Substitutions in a nanobody against a gammaproteobacterial ABC transporter ATP-binding protein

Target, an ABC transporter ATP-binding protein from Gammaproteobacteria: MRFLISPFVGAGKIKFGMTPDQVRLLLGEVFDSFKRTEEYVFPCDYFENLGVFAYYNASGVLEAIEFTEPAVPEFEEMDLLKIHFKDLITYLSDKDKDLEVESDSLTSHVLGIGAYAPDADDNTSLPAESIIVFENGYYD

Starting nanobody, numbered sequentially like the target: EVQLVESGGGLVQAGESLRLSCAASGSDRSFNFMGWYRQPPGKQREGVAAITASGIELYAESVKGRFAISKANAKNTVYLQMNSLRPEDTAVYYCKVLLRGVIYWGQGTQVTVSS

Structure prediction before any mutation:
Amino acid sequence: MRFLISPFVGAGKIKFGMTPDQVRLLLGEVFDSFKRTEEYVFPCDYFENLGVFAYYNASGVLEAIEFTEPAVPEFEEMDLLKIHFKDLITYLSDKDKDLEVESDSLTSHVLGIGAYAPDADDNTSLPAESIIVFENGYYD
Amino acid sequence: EVQLVESGGGLVQAGESLRLSCAASGSDRSFNFMGWYRQPPGKQREGVAAITASGIELYAESVKGRFAISKANAKNTVYLQMNSLRPEDTAVYYCKVLLRGVIYWGQGTQVTVSS
């Protein structure tokens, strides 16, 4: 499924601020619900067949979306899970001069986009394993 | 080809602990998702705990605070520490991994918790 990223708005038909029921209505009924280690309040929903994790904040609304294959997170018509991690760094650096780059990840606070590439220390020619998009202030 | 080797199941009394392990082999790449599911007697398989590619730990509500998932970085091995076990935790526990959109399941290991 294609998820067109709109920075700080959402991806595809799901938007930050939606409730779990609203997201489930849009993505379908096949999901596993989990809790993150920090809070007792709301689930993380894993839509396995779509490759989507929906993360809800303490108020019970969508604050971040994480994509893995087979999801297609697109930004400016580029599938961010298909390009090499080194090319993703270059691409996002052109759009965010303050792009945070670690040995195995990147984060753009300007675009609300992050990527995780656990094998990048060994080979930056591999794509990222996941893309996260997040609401403004998610990492504050 | 990806292969999963599960271990650590058994019979224990309520309140005791077990540690499950799942070693994944046959890939040079890190898995997008490594986790544990369980099938209680006469019920559908349900998620228990998982670690995402970004290192986020996920738990079912029924096990949060009692179970802890962890990953060994060098070997694509995931562990499930199960503390304060209850009779309702009795199930066949399955390792599950996701690599590049493909799902792999272990054969399952029995956990039985007697009162």
């Amino acid at each position: 499924m294609r998820f067109l990223i709109s920075p700080f708005v959402g991806a595809g038909k799901i938007k930050f601020g939606m409730t779990p029921d609203q997201v489930r209505l849009l993505l379908g009924e096949v999901f596993d619900s989990f809790k993150r280690t920090e809070e007792y309040v709301f689930p993380c929903d894993y839509f396995e067949n779509l490759g989507v994790f929906a993360y809800y904040n303490a108020s019970g609304v969508l604050e971040a979306i994480e994509f893995t294959e087979p999801a297609v997170p697109e930004f400016e018509e580029m599938d961010l899970l298909k390009i090499h991690f080194k090319d993703l760094i270059t691409y996002l650096s052109d759009k965010d001069k303050d792009l945070e780059v670690e040995s195995d990840s990147l984060t753009s606070h300007v675009l609300g986009i992050g990527a995780y590439a656990p094998d990048a220390d060994d080979n930056t020619s591999l794509p990222a394993e996941s893309i996260i998009v997040f609401e403004n202030g998610y990492y504050d | 080809e990806v292969q999963l080797v599960e271990s650590g199941g058994g019979l224990v009394q309520a309140g005791e602990s077990l540690r499950l392990s799942c070693a994944a082999s046959g890939s040079d790449r890190s898995f997008n998702f490594m986790g544990w599911y369980r099938q209680p007697p006469g019920k559908q398989r349900e998620g228990v705990a998982a670690i995402t590619a970004s290192g986020i730990e996920l738990y079912a509500e029924s096990v949060k605070g009692r179970f802890a998932i962890s990953k060994a970085n060098a070997k694509n091995t995931v562990y499930l520490q199960m503390n304060s076990l209850r009779p309702e935790d009795t199930a066949v526990y399955y390792c599950k991994v996701l690599l590049r959109g493909v799902i792999y399941w272990g054969q399952g290991t029995q956990v039985t918790v007697s009162s």

All structures and binding changes here come from a prediction model's assessment of each variant, and none is measured.

Under the Leu58Glu and Arg100Gln variant, interaction with the target is predicted to be strongly disfavoured relative to the starting design. The binder's Leu58, in CDR2, rests against target Phe34, Cys44 and Phe53, and its Arg100, in CDR3, forms a salt bridge with target Glu69. The model cannot place the variant reliably. Putting a charge on a hydrophobic patch and removing an ion pair could each be responsible.

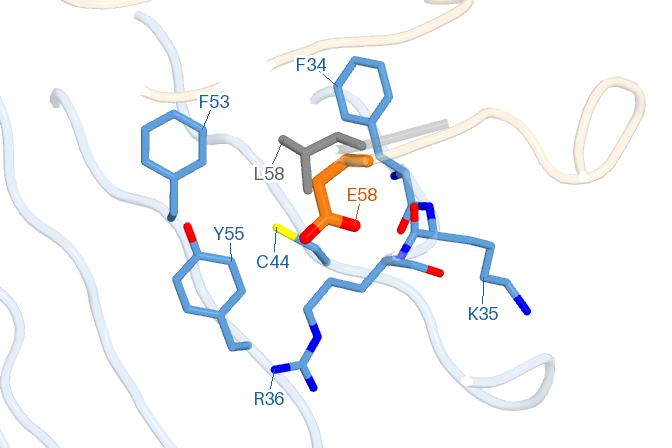
Leu58Glu is overlaid on the earlier pose near target Phe34, Cys44 and Phe53, with the old side chain gray, the new one orange and target residues blue. These views use one predicted model apiece and draw its polar contacts as dashes; only those that persist from model to model count as bonds in the text.

From what the model says, Ser54Asn in CDR2 likely diminishes binding, so the starting design remains the running best. Serine and asparagine both hydrogen-bond to target Glu66 and lie against target Tyr116. The contacts do not explain the loss, though the longer amide may fit this spot less comfortably.

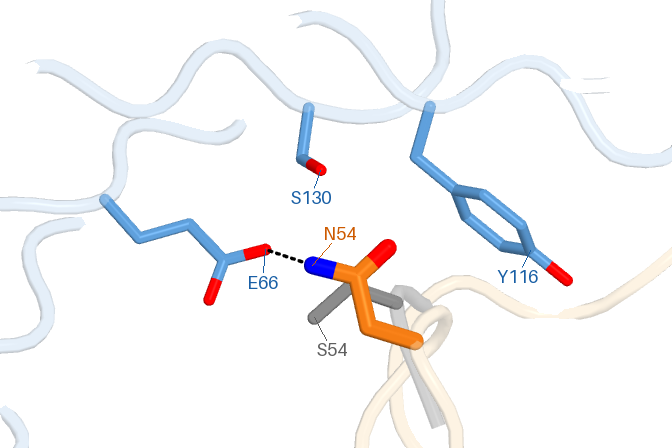
Ser54Asn is shown with target Glu66, Tyr116 and Ser130.

When Thr52Pro and Tyr59Asp are applied in CDR2, contact with the target should strengthen, and both are carried forward. Pro52 keeps threonine's contact with target Phe53 and also reaches Glu66. Asp59 gives up tyrosine's packing on target Thr37, but keeps the backbone hydrogen bond to Lys35 and adds a salt bridge to it. Binder Ser54 gains a backbone hydrogen bond to target Glu66, while binder Asn32 loses its bonds to target Glu129. Proline may steady the loop, but neither substitution can be credited alone.

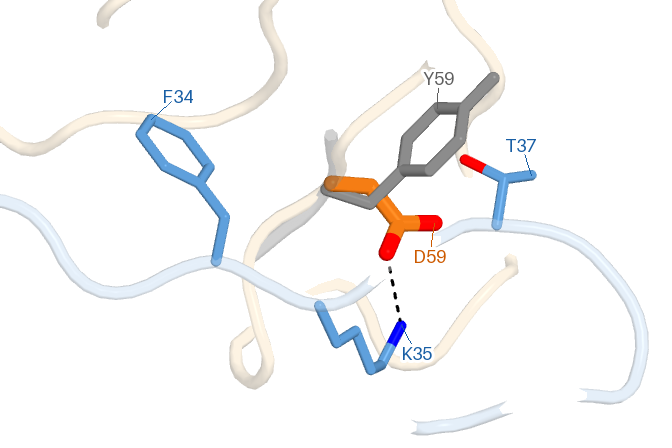
Tyr59Asp is shown with target Phe34, Lys35 and Thr37.

With Asn32Arg in CDR1 and Ala53Arg in CDR2, the modelled interaction is strongly disfavoured, and no dependable pose emerges. In the running best, Asn32 only grazes target Thr68, Glu69 and Glu129, while Ala53 sits against Glu129. Arginine might seem a good partner for these acids, but two long side chains probably need more room than is available.

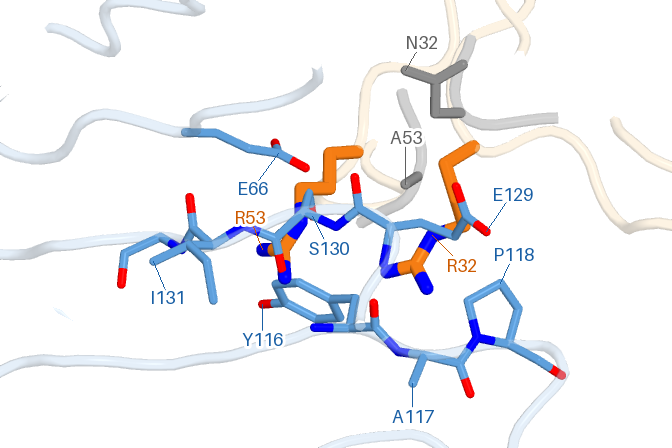
Asn32Arg and Ala53Arg are overlaid on the earlier pose near target Glu66, Tyr116 and Glu129.

According to the model, Arg29Lys, Pro52Asn and Arg100Tyr together likely diminish binding greatly. Binder Arg29, in CDR1, lies on target Leu126 and pairs with Glu129. Binder Pro52 meets target Phe53 and Glu66, and Arg100 pairs with target Glu69. The variant disturbs all these sites and its placement is uncertain, so the loss cannot be traced to one.

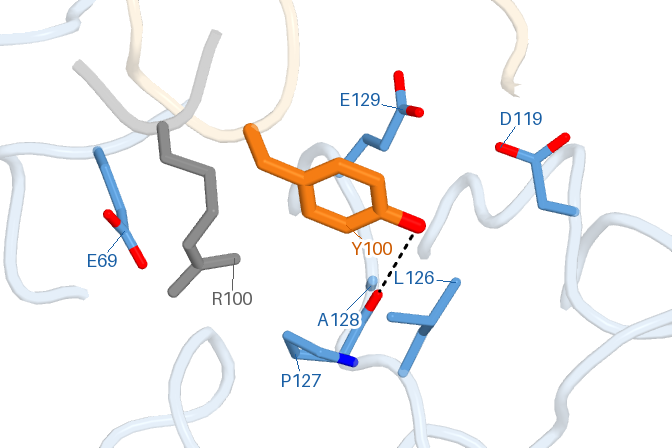
Arg100Tyr is shown with target Glu69, Asp119 and Glu129.

When Leu58Pro and Arg100Ile are applied, predicted contact weakens sharply, again without a trustworthy pose. Leu58 in the running best touches target Phe34, Arg36, Cys44 and Phe53. Proline has less reach and could distort the backbone beside the binder's hydrogen bond to target Lys35. Isoleucine, meanwhile, cannot replace the salt bridge to target Glu69.

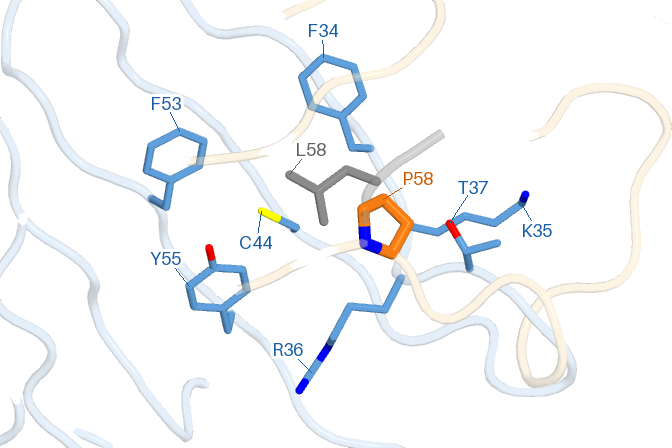
Leu58Pro is overlaid on the earlier pose near target Phe34, Arg36, Cys44 and Phe53.

Under the Ile103Ser variant, interaction is expected to be favoured, and this CDR3 substitution joins the running best. Isoleucine presses against Glu48, on a target helix, whereas serine hardly reaches it and binder Leu98 now makes contact there. The salt bridge to target Lys35 also passes from binder Asp59 to framework Glu61. A small polar side chain is plausibly a better neighbour for the Glu48 carboxylate than a branched hydrocarbon.

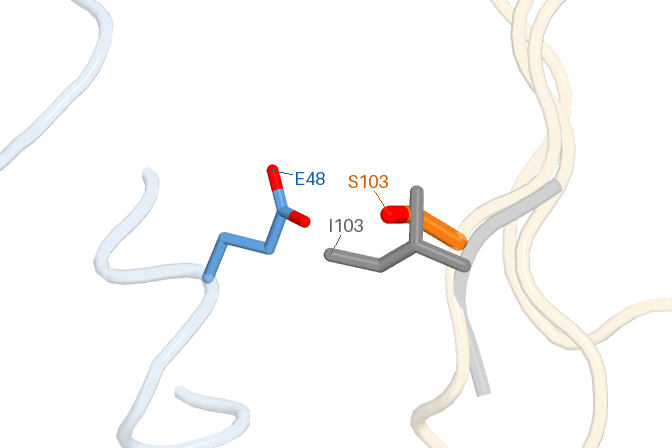
Ile103Ser is shown with target Glu48.

The model suggests that Asn32Ser, Pro52Ile and Asp59Tyr likely diminish binding. Ser32 only brushes target Thr68, which asparagine packs against. Ile52 keeps target Phe53 but loses Glu66, and Tyr59 regains target Thr37. The contacts from binder Ala50 to target Phe34 and binder Ala53 to target Glu129 disappear, as does the Ser54 backbone bond to Glu66. These arrived with Pro52 and Asp59, which suggests that the pair helps seat CDR2.

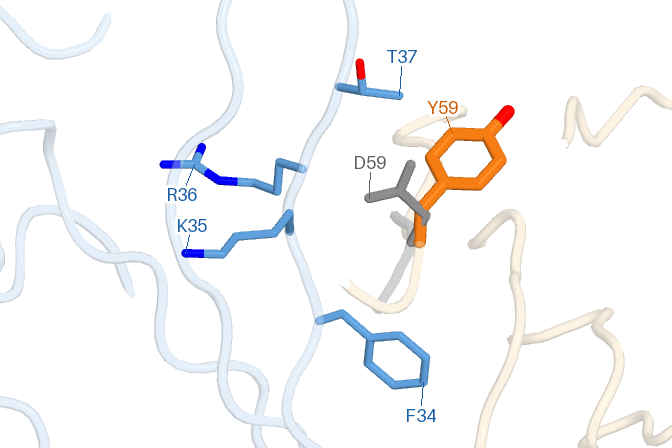
Asp59Tyr is shown with target Phe34, Lys35, Arg36 and Thr37.

When Asn32Phe, Phe33Tyr and Leu58Ser are applied, contact should weaken greatly. The binder shifts its pose, with its Phe32 spreading over target Phe53, Thr68, Tyr116, Glu129 and Ser130. Next to it in CDR1, Tyr33 keeps target Phe53 but loses Tyr46, and in CDR2 Ser58 makes no lasting contact. The new aromatic contacts do not rescue the variant, perhaps because the hydrophobic patch under Leu58 is vacated.

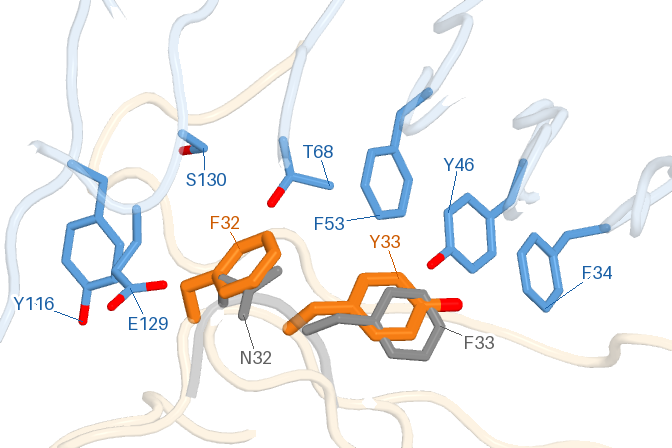
Asn32Phe and Phe33Tyr are shown near target Tyr46, Phe53 and Tyr116, with the old binder overlaid on the new pose.

With Asn32Ser, Phe33Met and Asp59Glu, the predicted interaction is favoured, and all three enter the running best. Each keeps its predecessor's contacts: Ser32 with target Thr68, Met33 with target Tyr46 and Phe53, and Glu59 with the backbone of target Lys35. Binder Arg29 gains a salt bridge to target Glu69, while binder Ala50 leaves target Phe34. Flexible methionine may adapt well to the two aromatic rings, but the contacts do not single out a cause.

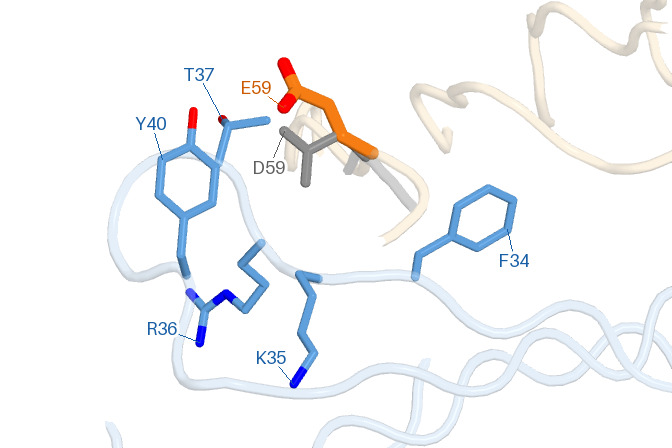
Asp59Glu is shown with target Lys35, Arg36 and Thr37.

From what the model says, Glu59Tyr and Leu98Val likely have little effect on binding, and neither is adopted here. Tyr59 keeps the backbone bond to target Lys35, which needs no particular side chain. In CDR3, the shorter Val98 only skims target Tyr46 and Glu48, where leucine leans on Glu48. Binder Ala50 regains target Phe34, while Arg29 loses its salt bridge to target Glu69.

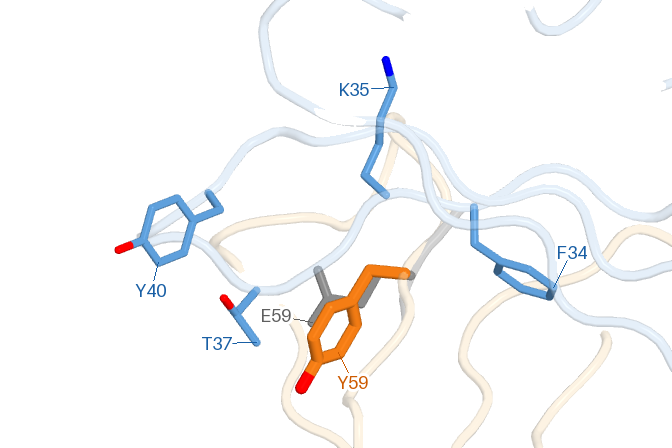
Glu59Tyr is shown with target Lys35, Thr37 and Tyr40.

When Arg29Lys, Ser54Lys and Ile56Phe are applied, modelled contact weakens drastically and the pose becomes unreliable. In the running best, Arg29 pairs with target Glu69 and Glu129, Ser54 bonds to target Glu66, and Ile56 in CDR2 rests on target Arg36 and Tyr55. Lysine could in principle pair with Glu66, but enlarging both CDR2 residues may crowd the target's strands. As with asparagine, a side chain larger than serine at 54 accompanies a loss.

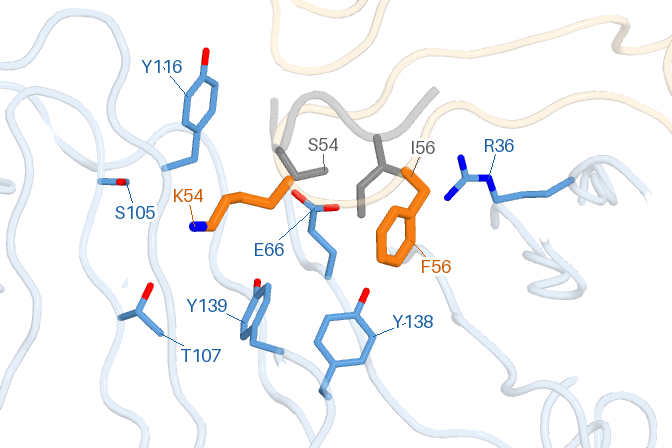
Ser54Lys and Ile56Phe are shown with target Arg36, Glu66 and Tyr116.

Under the Phe31Ala and Leu98Val variant, interaction is predicted to be favoured, and both are carried forward. Position 31, in CDR1, makes no stable target contact with either side chain, and Val98 again only skims target Tyr46 and Glu48. Binder Arg29 moves from target Glu69 and onto Leu126, binder Ala50 meets target Phe34, and binder Lys96 packs against target Glu48. Since Leu98Val brought no gain alongside Glu59Tyr, Ala31 may help indirectly by letting CDR1 settle, though it is not tested alone.

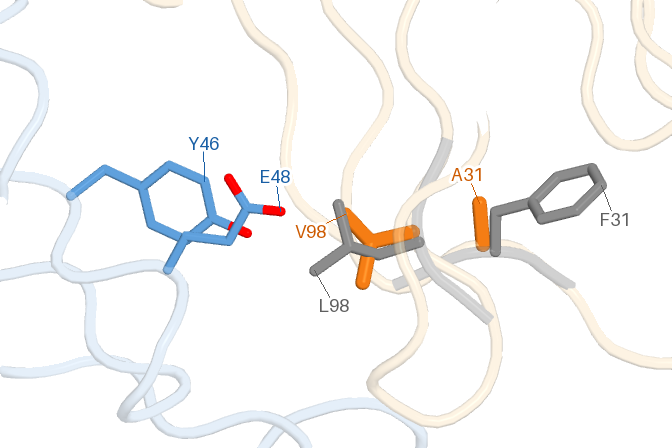
Phe31Ala and Leu98Val are shown with target Tyr46 and Glu48.

By the model's account, Glu59Trp likely leaves binding about the same, and the running best keeps Glu59. Tryptophan retains the backbone bond to target Lys35 and the contact with Thr37, and adds packing on Lys35 and Arg36. Elsewhere, binder Arg29 loses target Pro127, and framework Lys75 loses its salt bridge to target Asp119. More contact at one position need not improve the whole interface.

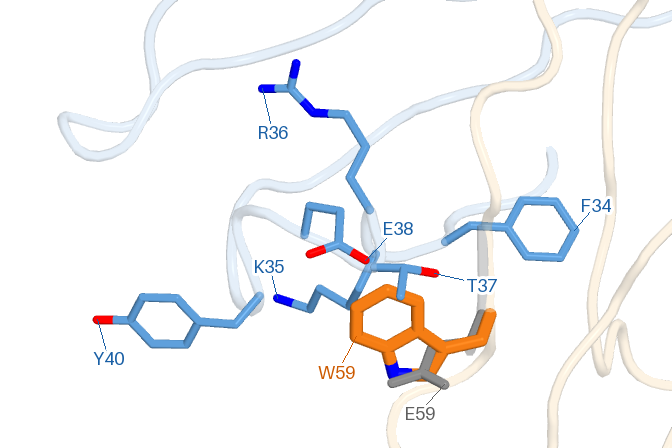
Glu59Trp is shown with target Lys35, Arg36 and Thr37.

When Ser30His, Arg100His and Ser103Tyr are applied, contact should weaken markedly. In CDR1, His30 keeps serine's packing on target Pro118 and its hydrogen bonds to Asp119. His100 bonds to target Glu129, whereas Arg100 by now only grazes Glu69. Tyr103 replaces serine's hydrogen bond to target Glu48 with packing and a bond to its backbone. The binder's Arg29 loses target Pro127, and its Lys75 loses target Asp119. These changes hardly account for so large a drop, although bulk at 103 also fared worse with isoleucine.

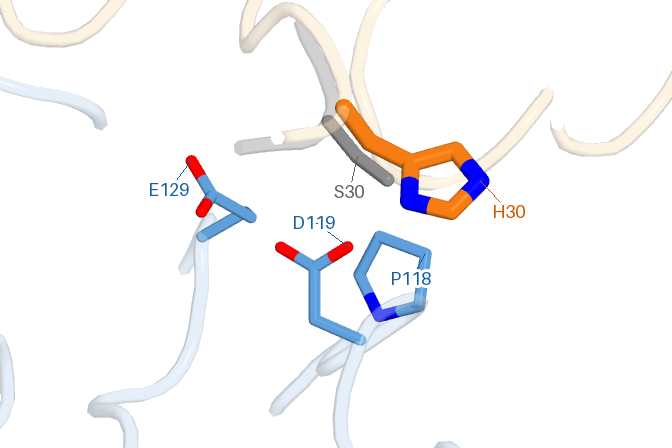
Ser30His is shown with target Pro118, Asp119 and Glu129.

With Arg29Lys and Ser32Asn, the computed interaction is disfavoured. Arg29 forms salt bridges with target Asp119 and Glu129 and lies along Leu126 and Pro127, while lysine merely packs against Glu129. Asn32 keeps target Thr68 and adds a hydrogen bond to Glu129. The loss plausibly comes from position 29, where arginine's broad guanidinium group can engage two acids more readily than lysine's amine.

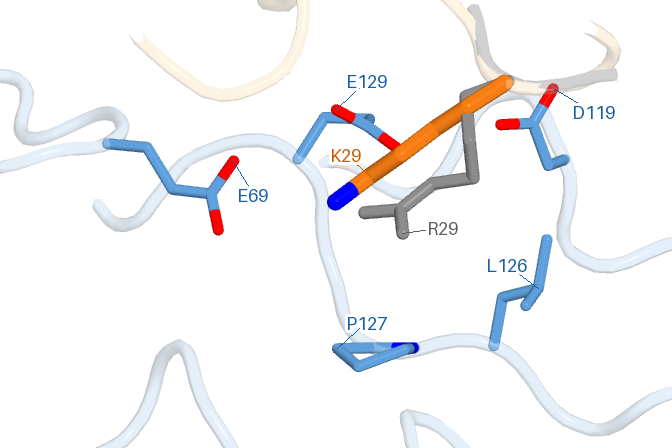
Arg29Lys is shown with target Asp119, Leu126, Pro127 and Glu129.

The model indicates that Ser30Ile and Ser32Lys likely diminish binding severely. Ile30 keeps target Pro118 and the backbone bond to Asp119, but has no hydroxyl for the side-chain bond. Lys32 keeps target Thr68 and gains a salt bridge to Glu129, yet binder Arg29, Lys75 and Lys96 each lose a contact. The new ion pair apparently cannot offset the lost hydrogen bond or the added bulk in CDR1.

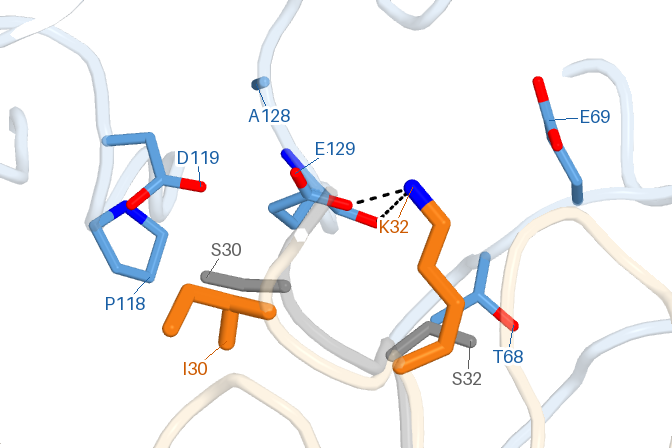
Ser30Ile and Ser32Lys are shown with target Thr68, Pro118, Asp119 and Glu129.

The overall best design carries Phe31Ala, Asn32Ser, Phe33Met, Thr52Pro, Tyr59Glu, Leu98Val and Ile103Ser. It is predicted to bind far better than the starting design, and the model is confident in its interface.

Its sequence is: EVQLVESGGGLVQAGESLRLSCAASGSDRSASMMGWYRQPPGKQREGVAAIPASGIELEAESVKGRFAISKANAKNTVYLQMNSLRPEDTAVYYCKVVLRGVSYWGQGTQVTVSS

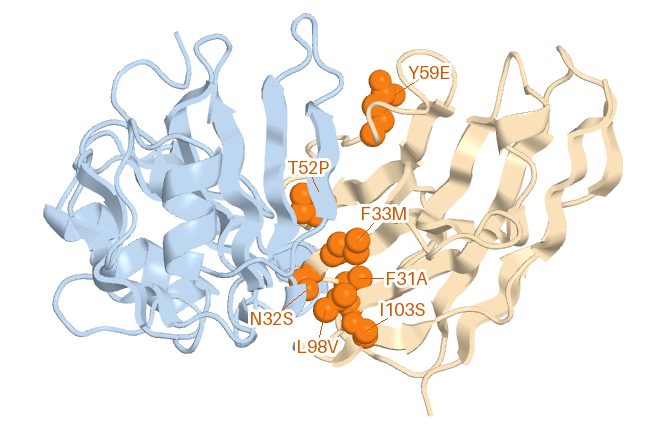
The whole complex is shown with the target pale blue, the binder pale orange and side chains that differ from the start as orange spheres.

Against this target, the predictions favour hydrophobic side chains over the strands bearing target Phe34, Cys44, Tyr46, Phe53 and Tyr55, supplied by binder Met33, Pro52, Ile56 and Leu58. Every variant replacing Leu58 fares much worse, though always with other substitutions present. Binder positions 57 and 59 make backbone hydrogen bonds with target Thr37 and Lys35, and 59 tolerates both acidic and aromatic side chains. From the framework, Glu61 pairs with target Lys35 and Tyr37 bonds to target Asp32.

For the target's acidic residues, the predictions favour well-placed basic groups and small hydroxyls. Binder Arg29 spans target Asp119 and Glu129, Ser30 and Lys75 meet Asp119, Ser54 bonds to Glu66, and Lys96 and Ser103 meet Glu48. Small residues are also favoured at binder positions 31, 32 and 53. Arg100 is worth keeping despite its faint contact, since every variant replacing it loses ground.

The predictions argue against polar residues or proline at binder position 58, lysine at 29, and larger side chains at 30, 32, 53, 54 or 103, even when these offer a new salt bridge or extra packing. Only the preferences for serine at 54 and 103 rest on single substitutions, so the other warnings are less certain.